# Mutating a two-helix minibinder against a Pleosporales DUF7605 protein

The starting design was a 63-residue minibinder whose two helices lay against a largely helical surface of the target, a DUF7605 domain-containing protein from Pleosporales.

Target sequence: MFYLTLHLGHAHNNTRSALRTLTGTLRHRKDLILYGVENAAEHFHSELSSLRTDAFSSIRTAFVGQLMEDTYHAANMEYGSGSDRRRKDLITNRFGSRSLFDSHRRFFKDRFRGIANELEAQVKESVDQQVALIETDLQMLRDENVVLESERNPEFRSRVAAEVDRARAQLDRIGRAVEDVVNAARGDADMTG

Starting binder: MTDEELAIVVSLLLDLLASSTSAIDSDPGLSPATKAAKKVFVVHMILDAAEDVLDEFDEEEDE

Computed backbone of the complex, before any changes:
């Protein structure tokens, strides 16, 4: 009881300072989201650069070797009369095979998909972490400033609620605009595909 | 600013955050990227609302 009474006394004298601290904290957490998104984008670009480098290196030696390893192994196991012909046929058929080029495309497509999924996961984590911290900040501040229902100021509550209602309406408009952009991008991707 | 006024502001901002993020998270039509983008706008709107309230009290104290 003593700590609660003393704390409320200080909070009353510093309630405006508490709100100013809250806004500063909210701005800082928003900045941390932007920083986390920027870091995720930098990592994404680094991974794409590495994928392009691997694709060029794989063309020269390593990728063809990996895809052809089973075919080369089978060719090396050929013995006896006619083995040179059968060796040539195994290798020639693999290079003429549609499945070799499909395996190449699938390998790099899957790696790109993994890189894109990692970007999405890093962005989601950065945002969700800060949202959770903001929720905790607001919960702690609410818990420190409990007010009896009979002591509430309905006129002030109505004014603040109006600000919150305007924010909700703006979020709905922005939400629809974001969906429109996403849907247009999906249509363009399908066309260019 | 009174303790009651602060409590009202914080309660309404928390309600906005909780209801908006719950609605975003529960929408099966949204990609994870769209959910993240919408939550960033929620954070921005909460900050704007808090700043607007703070500005009202700052204006009352200016000469």
């Amino acid at each position: 009881m003593f700590y609660l009474t003393l704390h409320l006394g200080h909070a009353h004298n510093n309630t405006r300072s508490a709100l100013r601290t809250l806004t500063g904290t909210l701005r800082h957490r928003k900045d941390l989201i932007l920083y986390g998104v920027e870091n995720a984008a930098e990592h994404f670009h680094s991974e794409l650069s590495s994928l392009r480098t691997d694709a060029f290196s794989s063309i020269r030696t390593a990728f063809v070797g990996q895809l052809m390893e089973d075919t080369y192994h089978a060719a090396n196991m050929e013995y006896g009369s006619g083995s040179d012909r059968r060796r040539k046929d195994l290798i020639t058929n693999r290079f003429g095979s549609r499945s070799l080029f499909d395996s190449h495309r699938r390998f790099f497509k899957d790696r790109f998909r993994g890189i894109a999924n990692e970007l999405e996961a890093q962005v989601k984590e950065s945002v969700d972490q800060q949202v959770a911290l903001i929720e905790t900040d607001l919960q702690m501040l609410r818990d420190e400033n409990v007010v009896l229902e009979s002591e509430r100021n309905p006129e002030f509550r109505s004014r603040v609620a109006a600000e919150v209602d305007r924010a909700r309406a703006q979020l709905d408009r922005i939400g629809r605009a974001v969906e429109d952009v996403v849907n247009a991008a999906r249509g363009d991707a399908d066309m260019t595909g | 600013m009174t303790d009651e006024e602060l409590a009202i502001v914080v309660s309404l901002l928390l309600d906005l955050l909780a209801s908006s993020t719950s609605a975003i998270d529960s929408d099966p039509g949204l990609s994870p990227a769209t959910k993240a983008a919408k939550k960033v706008f929620v954070v921005h709107m909460i900050l704007d609302a808090a700043e607007d309230v703070l500005d009202e009290f700052d204006e009352e104290e200016d000469e």

The binder's first helix rested Ile8, Val9, Leu12 and Leu16 along the target stretch from Phe156 to Arg168. Its second helix combined hydrophobic contacts with salt bridges, including one from Glu51 to target Arg27. All structures and binding effects described here were computed, not measured.

Each trial mutated the running best. Residues belong to the binder unless labelled as the target's.

## Trial 1

Glu5 to Asn, Ser11 to Asp and Asp25 to Glu together increased predicted affinity, and all three were carried forward. Asn5 kept its contact with target Phe156, reached target Thr15 and hydrogen-bonded to target Asn153. Asp11 formed a salt bridge with target Arg157, where serine had no stable partner. These gains plausibly outweighed placing Glu25 near the like-charged target Asp128, though no mutation was tested alone.

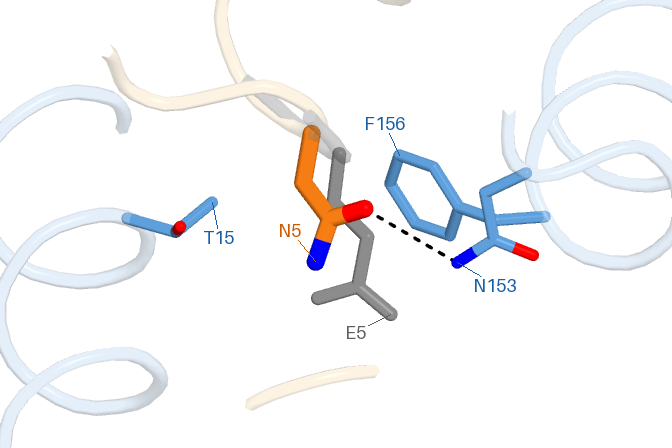
Glu5 to Asn, with the old side chain gray, the new one orange, and target Thr15, Asn153 and Phe156 blue. Here and below, any dashes link polar atoms that lie close in one sampled model; the text follows the consensus of the predictions, so the two can differ.

## Trial 2

Asp11 to Glu with Glu51 to Asp left predicted affinity about the same, so neither was kept. The acids retained their respective salt bridges to target Arg157 and Arg27, although the shorter Asp51 lost contact with target Thr23. Charge seemed to matter more than length here.

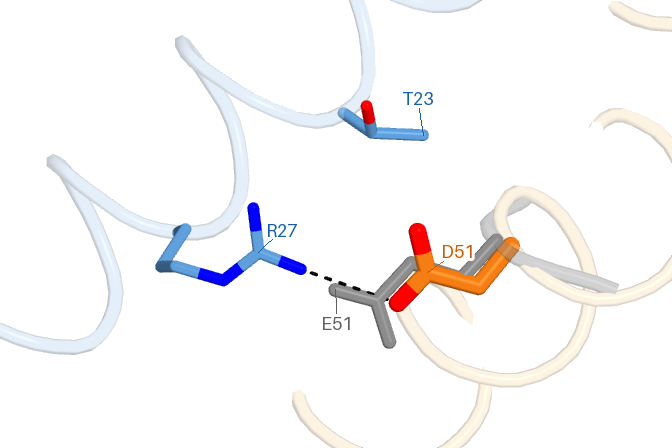
Glu51 to Asp beside target Thr23 and Arg27.

## Trial 3

Leu13 to Arg and Lys39 to Arg were strongly disfavored by the calculation. Position 13 traded a hydrophobic contact with target Leu138 for a salt bridge to target Glu163. Arg39 preserved lysine's contacts with target Val127 and Asp128 but sat near the positive target Lys124. Putting charge into a hydrophobic site may have cost more than the new bridge returned.

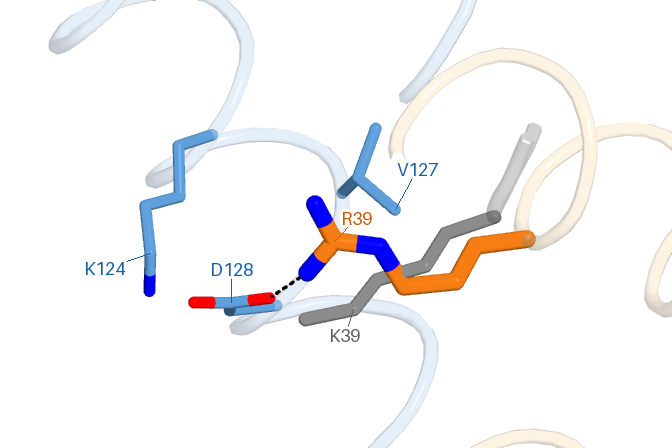
Lys39 to Arg with target Lys124, Val127 and Asp128.

## Trial 4

With Asp11 to Trp and Glu51 to Val, predicted affinity decreased sharply. Trp11 lay against target Arg142 and Val51 still touched target Thr23, but the salt bridges to target Arg157 and Arg27 were gone. Nonpolar contact was apparently a poor substitute for one or both.

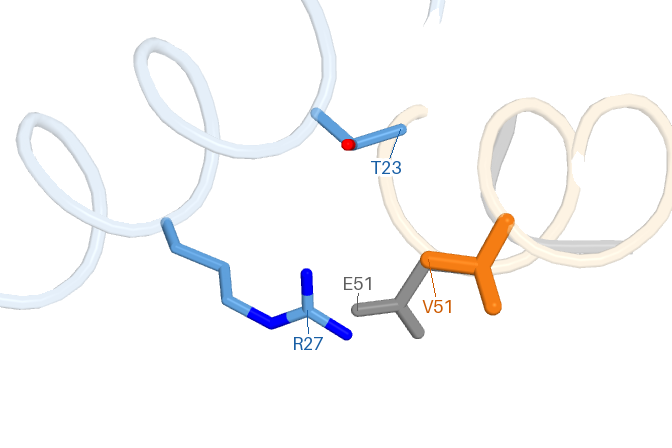
Glu51 to Val near target Thr23 and Arg27.

## Trial 5

Leu13 to Ile plus Glu51 to Ile produced a large decrease in predicted affinity. Ile13 maintained the contact with target Leu138, while Ile51 met target Leu26 and Arg27 without being able to form a salt bridge. The missing acid was a likely cause, although isoleucine is also a poorer helix former than leucine.

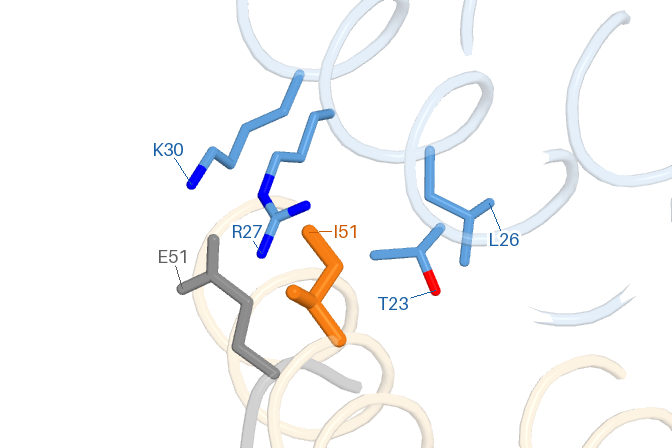
Glu51 to Ile among target Thr23, Leu26, Arg27 and Lys30.

## Trial 6

Val9 to Ile, Asp15 to Leu and Leu54 to Gln were disfavored as a set. Ile9 kept target Leu19 but lost target Phe156 and Val160, and Leu15 gave up a salt bridge to target Arg168. Gln54 exchanged contact with target Leu19 for a hydrogen bond to target Thr23, which apparently did not cover the losses.

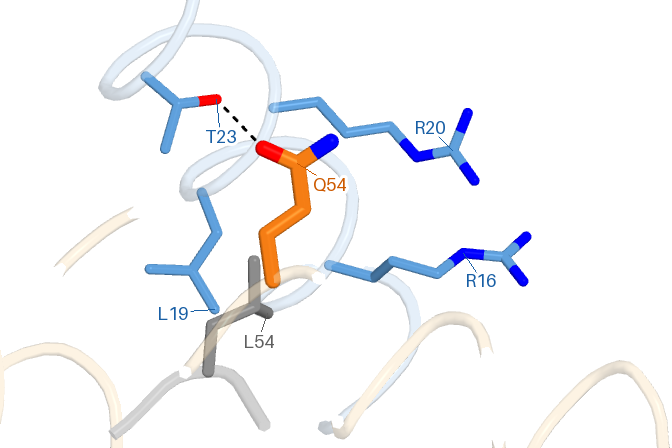
Leu54 to Gln with target Arg16, Leu19, Arg20 and Thr23.

## Trial 7

Leu17 to Glu and Phe57 to Leu made no appreciable difference to predicted affinity, and the running best stood. Glu17 lost target Ile134 and sat beside the negative target Glu135, while Leu57 kept phenylalanine's contacts except target Leu19. Both changes looked unhelpful, so the contacts did not explain the tolerance.

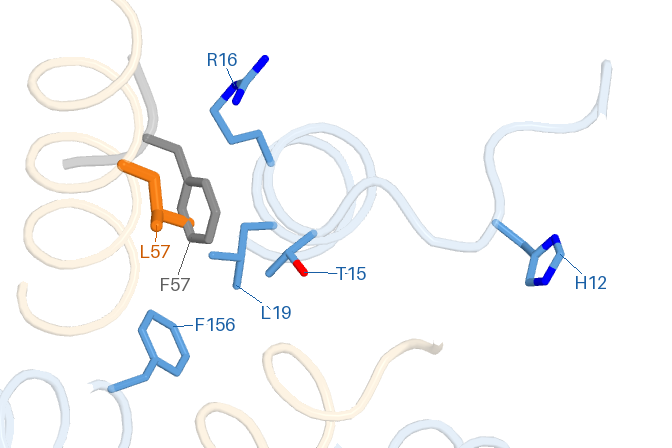
Phe57 to Leu with target Thr15, Arg16, Leu19 and Phe156.

## Trial 8

Asp3 to Gln, Leu16 to Phe and Phe57 to Asp came out about level in the calculation and were not retained. Gln3 lost aspartate's hydrogen bonds to target Thr15 and Asn145. Phe16 added contact with target Ala167, and Asp57 replaced aromatic packing with a salt bridge to target Arg16. Gains and losses may have cancelled.

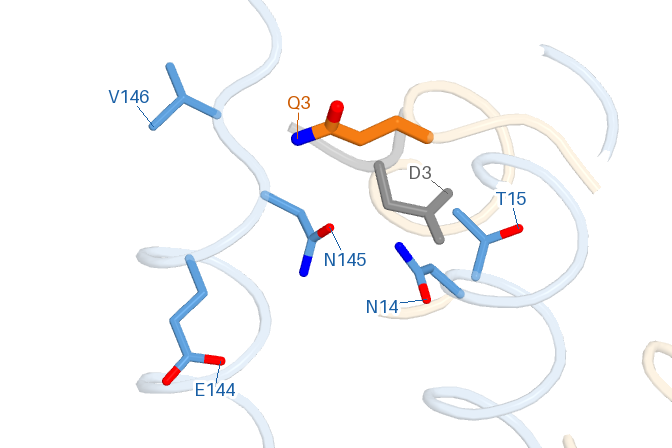
Asp3 to Gln near target Thr15, Glu144 and Asn145.

## Trial 9

After Leu54 to Ile, Glu60 to Asp and Glu61 to Asp, predicted affinity was essentially unchanged, and the running best stayed. Like leucine, Ile54 touched target Leu19 and Arg20. Asp60 and Asp61 gained salt bridges to target Arg159 and Arg16, respectively. Such pairs may be worth little near a chain end, where fraying and water compete with them.

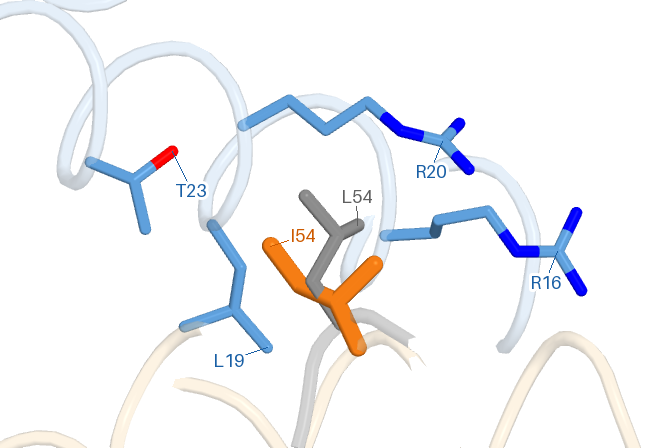
Leu54 to Ile beside target Arg16, Leu19, Arg20 and Thr23.

## Trial 10

Combining Leu6 to Lys, Glu51 to Asp and Leu54 to Ile greatly decreased predicted affinity. Lys6 stayed against target Ala18 and hydrogen-bonded to target Asn145, but Thr2 and Asp3 lost their contacts with that asparagine. Asp51 and Ile54 made the same contacts as in the neutral trials 2 and 9, which left the lysine as the main suspect.

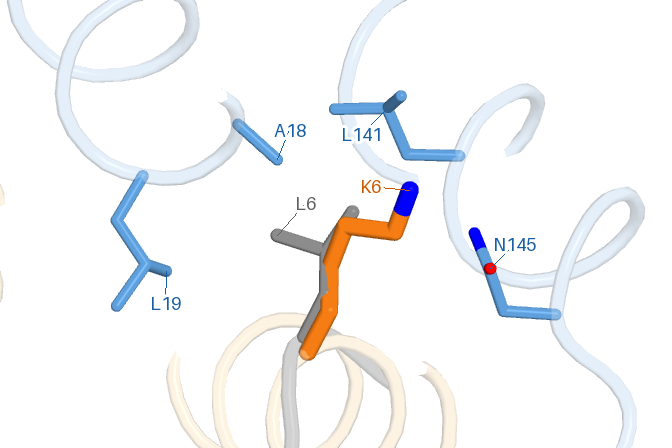
Leu6 to Lys among target Ala18, Leu19, Leu141 and Asn145.

## Trial 11

Leu16 to Phe, Ala36 to Ser and Val53 to Ala were together disfavored by the calculation. Phe16 again reached target Ala167, and position 36 still only grazed the target. Ala53 lost valine's contacts with target Val160 and Glu163. Since Phe16 had been tolerated in trial 8, this truncation seemed the likeliest cause.

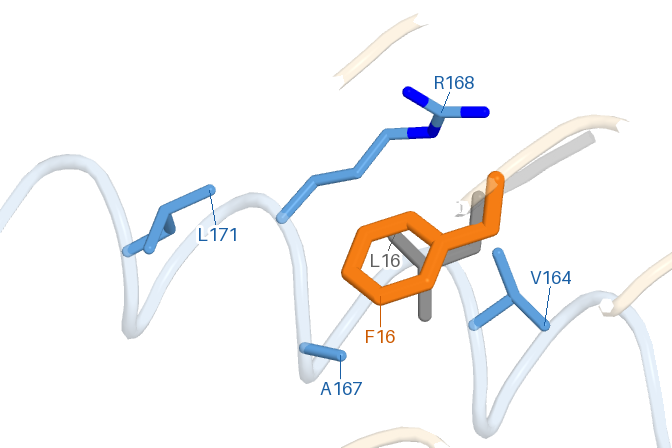
Leu16 to Phe with target Val164, Ala167, Arg168 and Leu171.

## Trial 12

Ser19 to Gly with Glu61 to Tyr was neither favored nor disfavored, and was set aside. Target Arg168 lost both its hydrogen bond from Ser19 and its salt bridge from Asp15. Possibly in compensation, Tyr61 touched target His12 and hydrogen-bonded to the backbone of target Gly9 and Asn13.

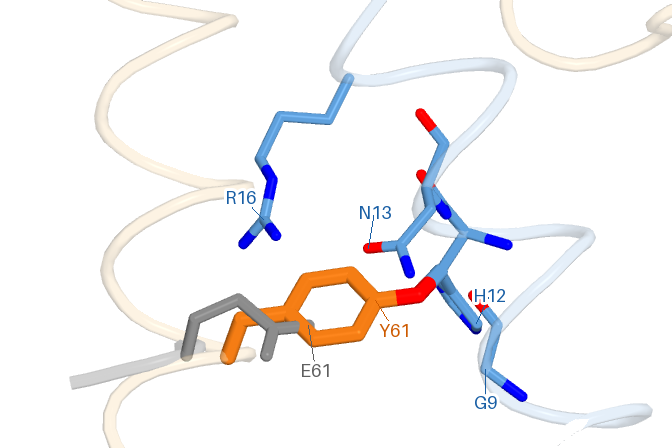
Glu61 to Tyr near target Gly9, His12, Asn13 and Arg16.

## Trial 13

Val9 to Leu and Glu60 to His decreased predicted affinity. Leu9 only brushed target Leu19, Phe156 and Val160, against which valine had been seated, and His60 lost a marginal contact with target Arg159. Together with trial 6, this suggested that position 9 had little room for a larger side chain.

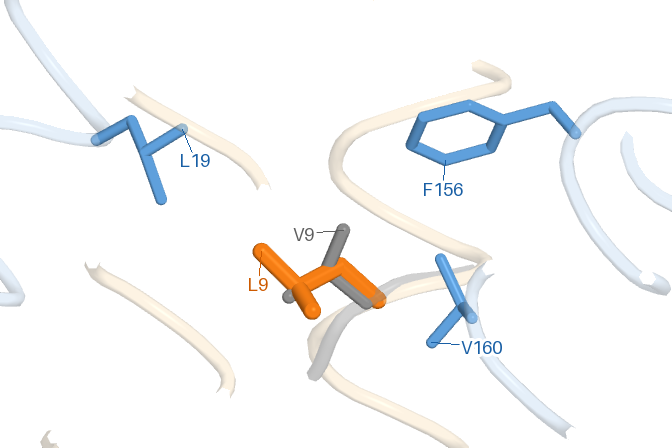
Val9 to Leu with target Leu19, Phe156 and Val160.

## Trial 14

Glu4 to Ala and Ile46 to Phe increased predicted affinity, and both joined the running best. Ala4 largely withdrew from target Val147, Glu151 and Arg152. Phe46 left target Leu26 and made only light contact with target Ile134, Leu138 and Leu171.

Those local contacts did not explain the gain. Elsewhere, however, Leu6, Leu16 and Thr21 picked up target Thr15, Leu171 and Val131, respectively, so the binder may have settled into a better overall fit.

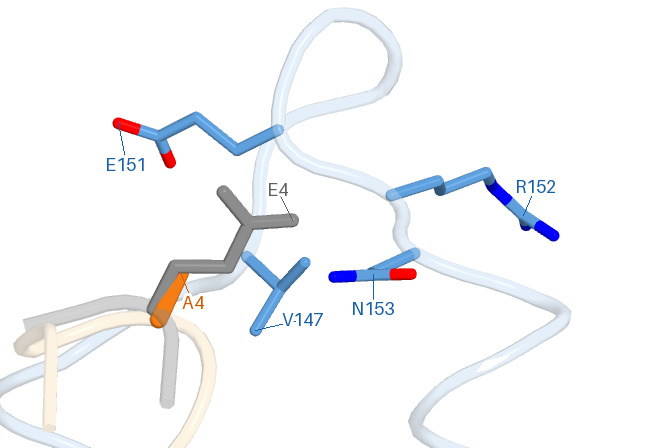
Glu4 to Ala beside target Val147, Glu151, Arg152 and Asn153.

## Trial 15

Leu12 to Val with Phe57 to Arg was heavily disfavored by the calculation. The binder could no longer be placed reliably, so its new contacts were unknown. In the running best, Leu12 lay against target Arg157, Val160 and Ala161, and Phe57 had shifted to target Phe156, Arg159, Val160 and Glu163. Shortening the leucine or bringing positive charge toward target Arg159 could each have done harm.

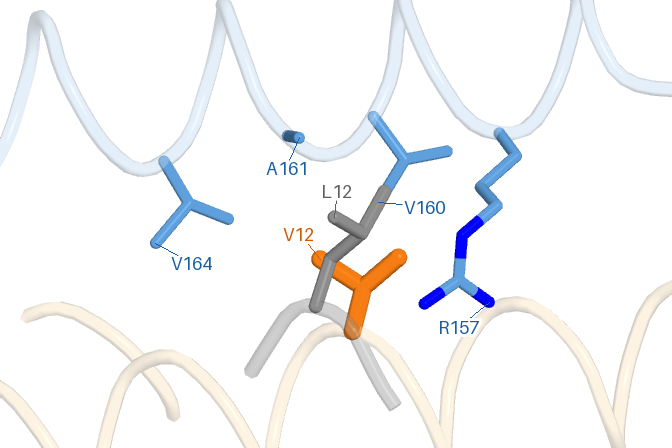
Leu12 to Val with target Arg157, Val160, Ala161 and Val164.

## Trial 16

Leu16 to Met and Pro32 to Val brought a steep decrease in predicted affinity. Met16 swapped target Leu171 for target Ala167, and Val32 engaged target Glu120 and Lys124, where proline had made little contact. Thr21 also lost target Val131. The fit gained in trial 14 may have been partly undone, though either mutation could have been responsible.

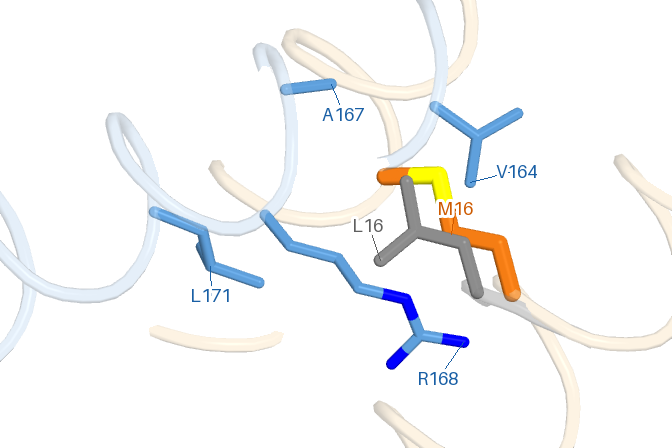
Leu16 to Met among target Val164, Ala167, Arg168 and Leu171.

## Trial 17

Ile8 to Pro plus Leu17 to Asn was strongly disfavored, and no dependable bound arrangement emerged. Ile8 had contacted target Phe156 and Arg157, while Leu17 had met target Ile134 and Glu135. Position 17 had tolerated glutamate in trial 7, so the likelier cause was proline, which interrupts a helix's backbone hydrogen bonding.

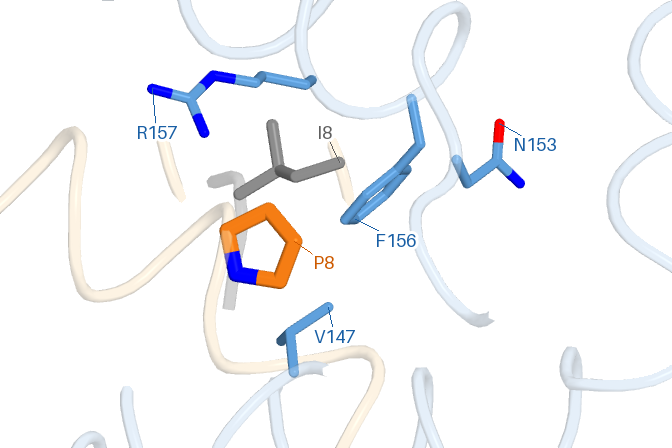
Ile8 to Pro with target Val147, Asn153, Phe156 and Arg157.

## The resulting design and what the target wants

The overall best was the design from trial 14, carrying Glu4 to Ala, Glu5 to Asn, Ser11 to Asp, Asp25 to Glu and Ile46 to Phe. Its predicted affinity was higher than the starting design's, and its interface was modelled with confidence.

Final binder: MTDANLAIVVDLLLDLLASSTSAIESDPGLSPATKAAKKVFVVHMFLDAAEDVLDEFDEEEDE

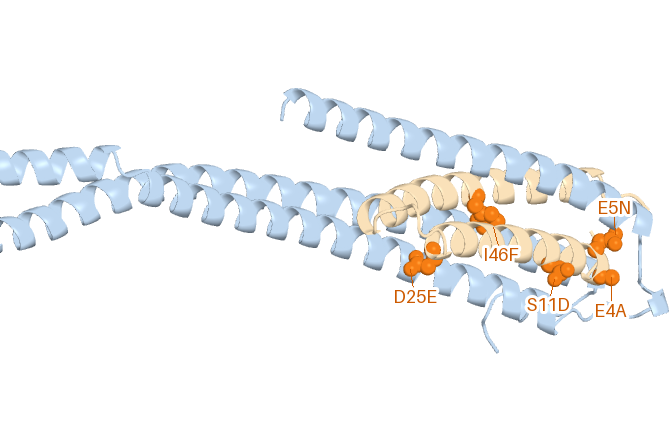
The whole final complex, with the target pale blue, the binder pale orange and side chains that differ from the start as orange spheres.

The predictions favored a hydrophobic face on an unbroken first helix, with Ile8, Val9, Leu12 and Leu16 following the target from Phe156 to Leu171, and Leu6, Val10 and Leu14 meeting the region around target Leu138 and Leu141. On the second helix, Phe41, Val42, Met45, Leu47 and Leu54 supplied further nonpolar contact. Acids facing target arginines were also favored, especially at 11 (target Arg142 and Arg157) and 51 (target Arg27), where either Asp or Glu appeared acceptable. Ala4 and Phe46 were favored as a pair.

Because mutations came in groups, the things to avoid are inferences. The calculation disfavored designs with positive charge at 6, 13 or 57, a nonpolar residue at 51, a larger side chain at 9, a smaller one at 12 or 53, proline at 8, or Met16 paired with Val32. Extra salt bridges at the binder's C-terminus brought no clear predicted benefit.